Client: Which surface does this minibinder cover? Its target is a HEAT repeat domain-containing protein from Streptomyces, possibly a single domain of it.

Target: MTAMNSNQDVPEDVLRFTAYLQALRRIPDDEELSLITTILEDSDATAQSAVLRHLDQRADTLLRGEGYVLWAQAMTQVVAPRPFLIQRLHEWSLFRAVILSQPWSLDALTRASNWLQLKIAESQSAIEAVEILAQAGRTKRIRNTARTTLVQRSRG

Starting binder: SSNLSPEARKLLDEILDYAKGNAVLESIVKSAMKKRGVDNLEWLRKVKMFLESYAEIMEAQEQ

Predicted starting complex, target first:
């Protein structure tokens, strides 16, 4: 396994990262799961970084569409061995539930990463969750962002 | 010295600002720029994408 303080070849890692992303952009959707499985045979942070970027781009693209749920279910199987990736995918699903006013767990919202809490706090369409984060958001930045969103919405 | 295009200067500034205050990220940026110059726009785009995604993975692996 890769050591955290080793002398890594950063230019080579950048090139590997971008090659993975280019491959993911070029393949048909029905090859997406197989390619991600192959990329994640590399257990290092560079491979995971490429898959993270891809998941964020795909989740954002599919967010409000009918294809999201099946995509997320299939992707959960593929990324399950990587704790951070599975957590990020679950958090995209929570974000979607909040944005679409579907059922969501208060416990999940309060335990969510700073990334997700801030993303929700900026949302104009998730006011119930934003009100919660204005009081219970983990950081001062999250709470202030939520409060600003509520003020902006009441004025507009 | 060479004149950076406005787009390259903007990207370089964004990269430096993103890494500012984080010794690991600053080291990554220094290493990436040592091999290729700051006036290579395609390289700057690659480094920025890498840095943003890599930082999240590395933060998750810290405690």

Consultant: It covers a mostly helical surface, running from the target's V10, P11, V14 and F17 across A45 and S49 to F84 and R88. The binder's third helix makes most of the contacts, with its second helix beside V10 and P11. All structures and outcomes here come from computed predictions of the interface, not from measured affinities. Each variant is compared with the reference, the best design so far.

Client: What happens with F50L, E56F and M58Y in the binder?

Consultant: That variant comes out far behind in the prediction. In the reference, F50 lies against the target's D13, V14, F17 and T46, E56 forms a salt bridge with target R88, and M58 grazes target A45. The variant cannot be placed reliably, so lost packing and charge pairing are only plausible causes.

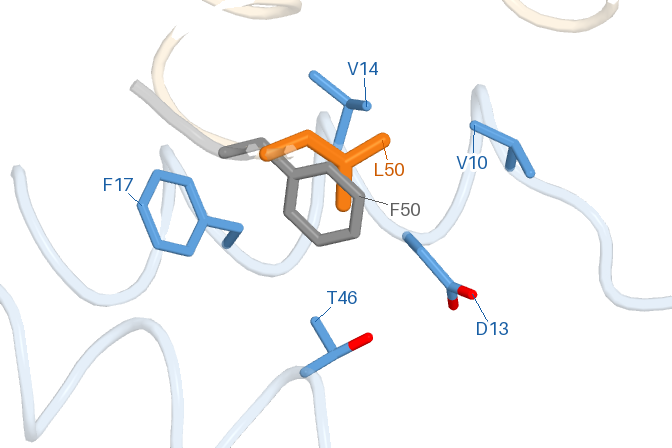
F50L overlaid on the reference pose, with the old side chain gray, the new one orange, and target residues including V14 and F17 blue. Here and below, any dashes link polar atoms that lie close in one sampled model; some don't hold up in repeat predictions, and the text doesn't count them.

Client: And S31Q with I57V?

Consultant: This is a better predicted binder and becomes the reference. Q31 touches target V10, as serine did. The smaller V57 keeps the target's A45, Q48, S49 and F84 but no longer reaches L52. These contacts do not explain the gain, and neither substitution can be credited alone.

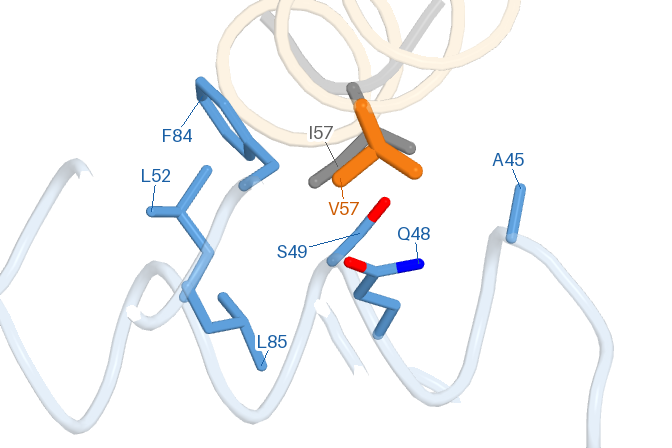
I57V beside target A45, Q48, S49, L52 and F84.

Client: How about F50M and E56I?

Consultant: The model finds this variant much less likely to bind and gives it no dependable pose. Methionine is hydrophobic but lacks the flat ring that rests on target V14 and F17, while isoleucine cannot pair with target R88. Either loss could matter.

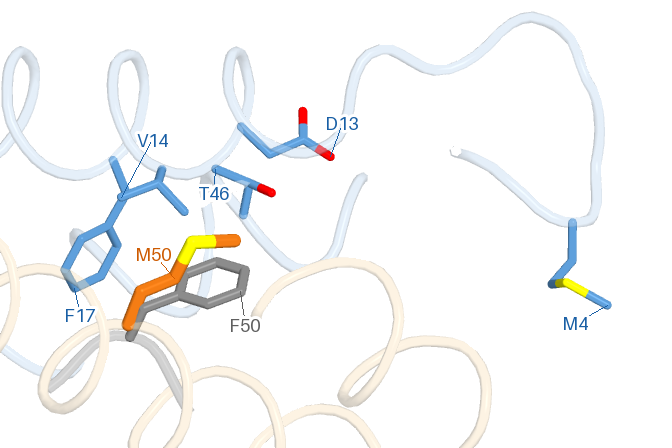
F50M near target D13, V14, F17 and T46.

Client: What do V47E and F50D do?

Consultant: They make a far poorer predicted binder, with no trustworthy placement. In the reference, V47 brushes target V14 and F50 presses against it. Two acids would probably be costly to bury on this largely nonpolar patch, especially near the target's acidic D13.

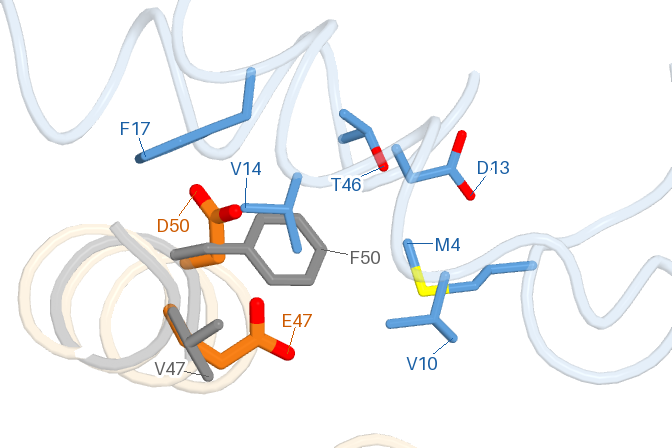
F50D and V47E overlaid on the reference pose, near target D13, V14 and F17.

Client: What about I28Y, A32L and E56Y?

Consultant: Together they fall far behind in the prediction. Y28 keeps target V10 and adds a hydrogen bond to D13, and L32 settles against target P11. Y56 still touches target L52 and F84 but loses the R88 salt bridge, and binder S53 loses target F17. The added contacts apparently do not offset the losses.

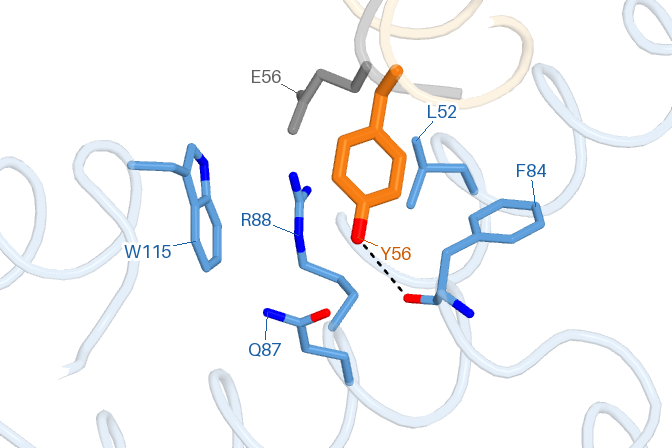
E56Y among target L52, F84 and R88.

Client: And Q31N with F50L?

Consultant: Binding is much less likely, by the model. No reliable pose shows whether the shorter N31 still reaches target V10. Leucine may cover target V14 and F17 less well than phenylalanine, though its effect is not isolated.

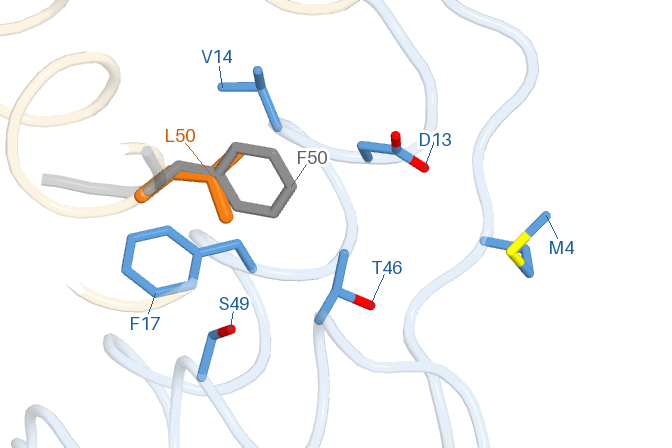
F50L facing target D13, V14, F17 and T46.

Client: How do K35F, A55G and Q61E fare?

Consultant: They come out ahead in the prediction, and all three join the reference. F35 keeps lysine's contact with target P11 and adds L15. Position 55 has no steady target contact before or after, and position 61 still only skims target Q48. Extra hydrophobic packing by F35 is a reasonable explanation, but the substitutions arrive together.

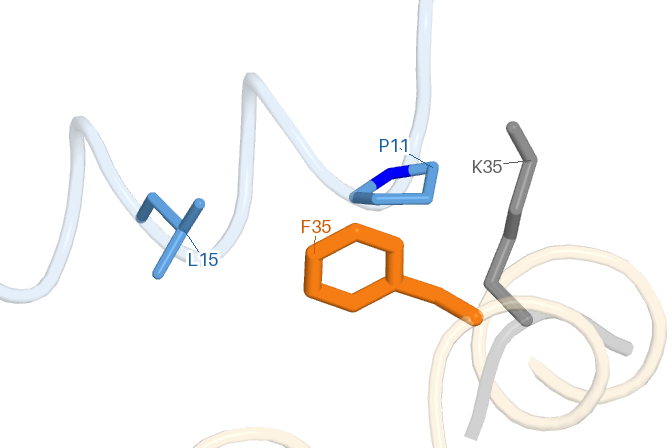
K35F beside target P11 and L15.

Client: What follows from K46R, E52P and S53L?

Consultant: A much poorer predicted binder. R46 keeps target T18, while P52 gives up a faint contact with target R53. L53 adds target L52 and R53 to serine's F17 and S49, but binder E56 loses target L52. Proline may disturb the third helix, and leucine may crowd its neighbours.

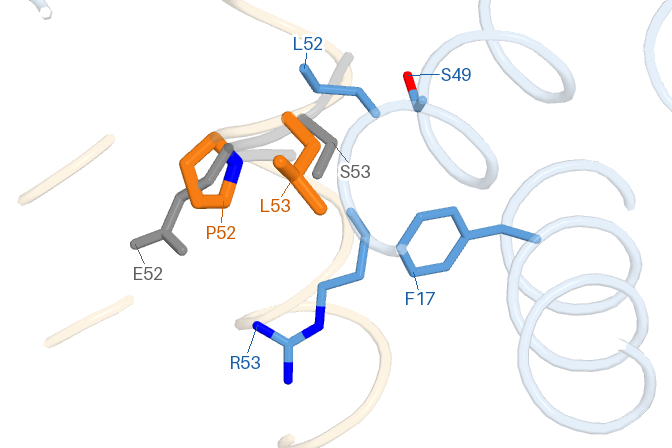
S53L and E52P near target F17, S49, L52 and R53.

Client: And F35L, S53G and E61L?

Consultant: The prediction puts this variant far behind. L35 keeps target P11 but loses L15, and L61 has no steady partner. G53 trades serine's packing on target F17 and S49 for a backbone hydrogen bond to S49. Thinner packing may be responsible, and glycine may also loosen the helix.

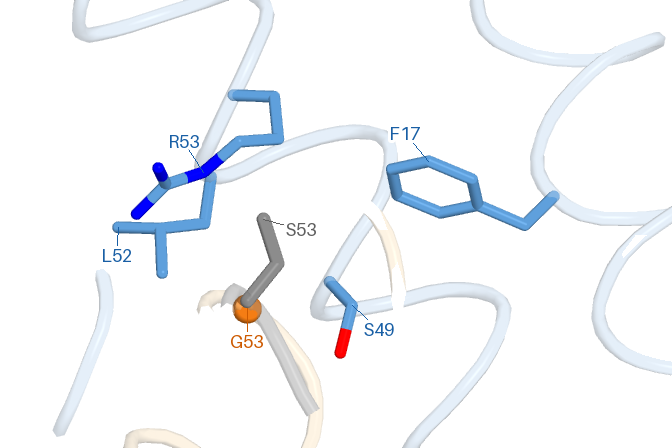
S53G opposite target F17 and S49.

Client: What about F50I with E56V?

Consultant: By the model, it is far less likely to bind, and its placement is uncertain. Branched isoleucine probably cannot reproduce the ring's fit against target V14 and F17, and valine offers target R88 no charge.

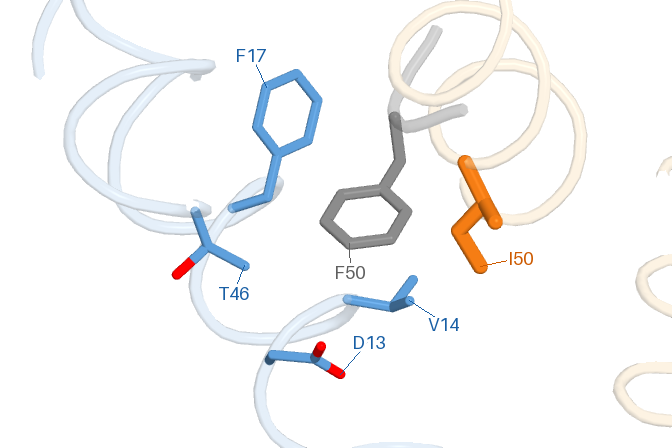
F50I near target D13, V14, F17 and T46.

Client: How do I28R, A32I and E61R compare?

Consultant: They come out plainly behind in the prediction. R28 swaps packing on target V10 for a salt bridge with D13, and I32 reaches target V14. R61 touches target A45 and hydrogen bonds to the backbone of S43. Binder F35 trades target L15 for V10, while binder Q31 and F50 lose target V10 and T46, respectively. The new contacts seem to come at the expense of the existing fit.

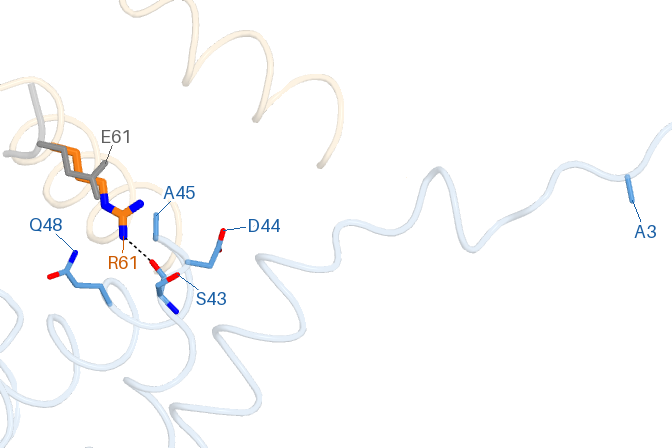
E61R beside target S43, A45 and Q48.

Client: And W43L, E56T and E61S?

Consultant: That is a far poorer predicted binder. W43 spans the target's P11, V14 and L15, whereas L43 meets only V10. T56 loses the salt bridge to target R88, and S61 has no steady contact. The binder shifts, with I28 and Q31 leaving target V10 and F35 leaving target P11. This suggests that the tryptophan, the salt bridge or both hold it in position.

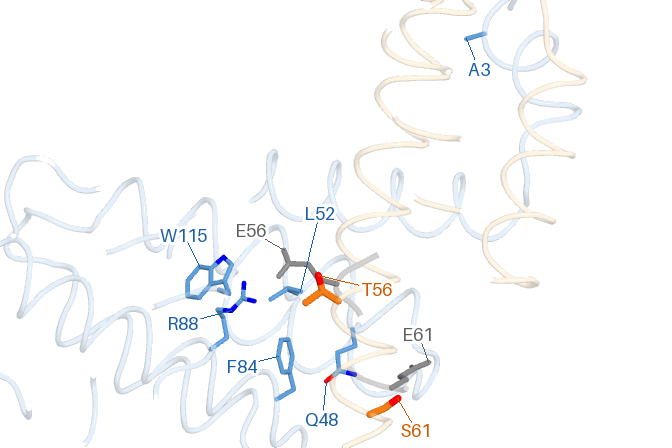
E56T and E61S with target Q48, L52, F84 and R88.

Client: What happens with W43M and E56Y?

Consultant: The variant trails far behind in the prediction, without a credible pose. Methionine lacks tryptophan's broad face for target P11, V14 and L15, and tyrosine removes the charge opposite target R88. Both may contribute.

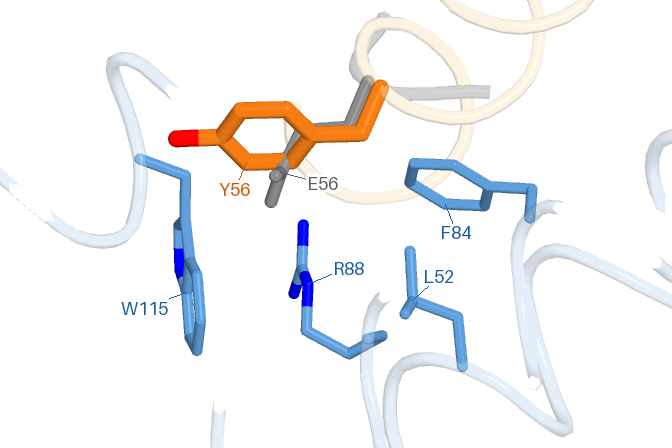
E56Y near target L52, F84, R88 and W115.

Client: And W43D with F50L?

Consultant: The model makes binding much less likely and settles on no clear arrangement. Both rings resting on target V14 are gone, and aspartate presumably suits that nonpolar surface poorly.

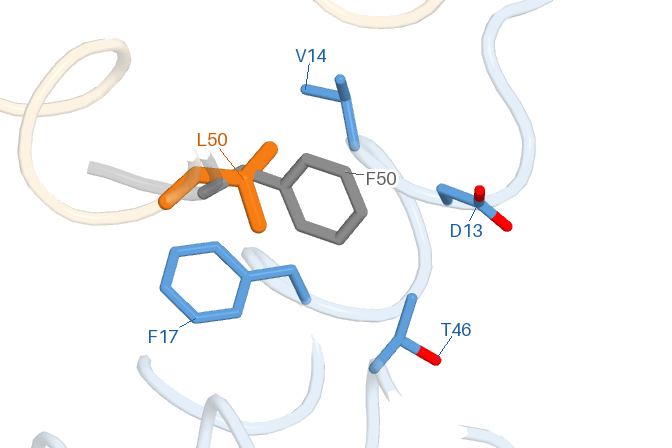
F50L alongside target D13, V14, F17 and T46.

Client: What about A32W and F35K?

Consultant: They yield a much poorer predicted binder. Alanine only grazes target V10, while W32 leans on P11. K35 forms a salt bridge with target D9 in place of packing on P11 and L15. Binder W43 also loses target P11, and F50 loses target T46, so the bulky W32 may be displacing useful contacts.

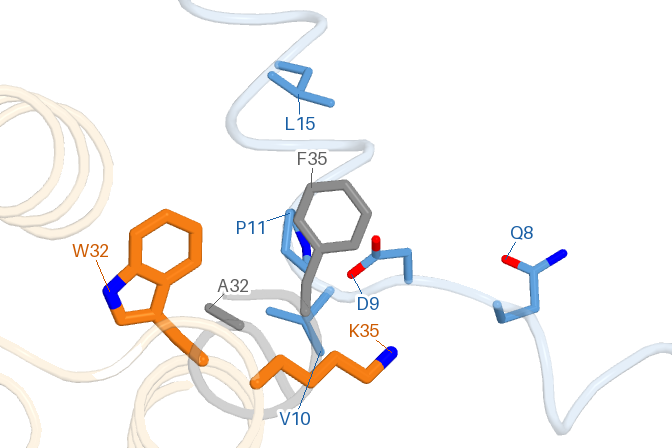
F35K and A32W near target D9, V10, P11 and L15.

Client: How do M49L, F50Y and S53G turn out?

Consultant: Far behind the reference in the prediction. L49 keeps target F17 and R53, and Y50 keeps all of phenylalanine's partners. G53 again replaces serine's packing with a backbone hydrogen bond to target S49. The contacts hardly explain so large a drop, though glycine's flexibility or burial of tyrosine's hydroxyl might contribute.

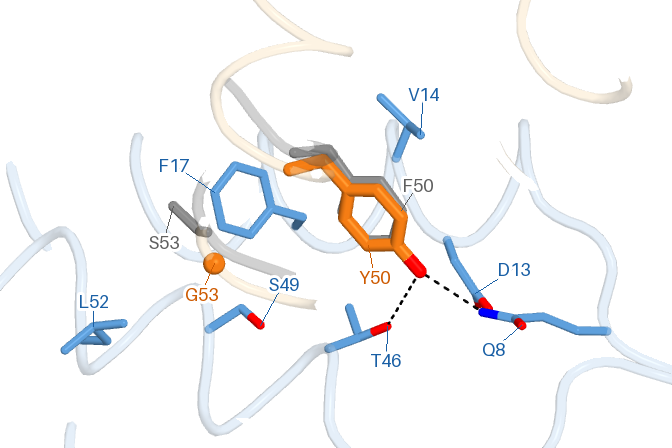
F50Y and S53G with target D13, V14, F17, T46 and S49.

Client: Which design stands best overall?

Consultant: The one carrying S31Q, K35F, A55G, I57V and Q61E. It is a far better predicted binder than the start, with a confidently modelled interface.

Final binder: SSNLSPEARKLLDEILDYAKGNAVLESIVKQAMKFRGVDNLEWLRKVKMFLESYGEVMEAEEQ

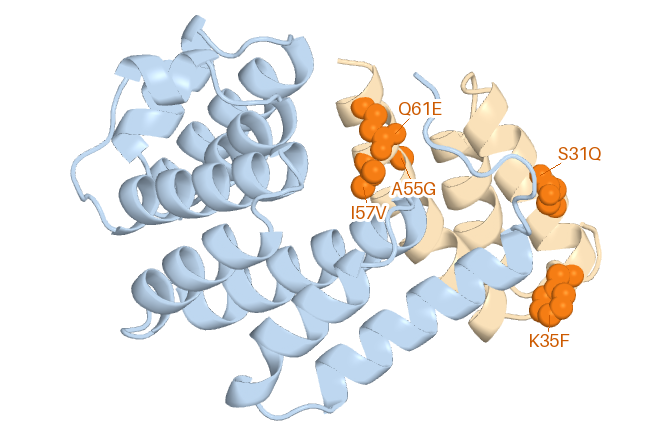
The final complex, with the target pale blue, the binder pale orange and side chains that differ from the start as orange spheres.

Client: So what does this target want from a binder?

Consultant: The predictions favor broad hydrophobic side chains over the target's P11, V14, L15 and F17: tryptophan at binder position 43 and phenylalanine at 35 and 50. Binder I28 and Q31 flank these at target V10. Further along, they favor serine at 53 against target F17 and S49, compact valine at 57 against target A45 and F84, and glutamate at 56 to pair with target R88.

They argue against replacing binder W43, F50, S53 or E56, even with similar residues, and against bulk at 32 or proline within the third helix. Every variant combines substitutions, so these preferences remain inferences. In these predictions, a new salt bridge or hydrogen bond is a poor trade when established packing is lost with it.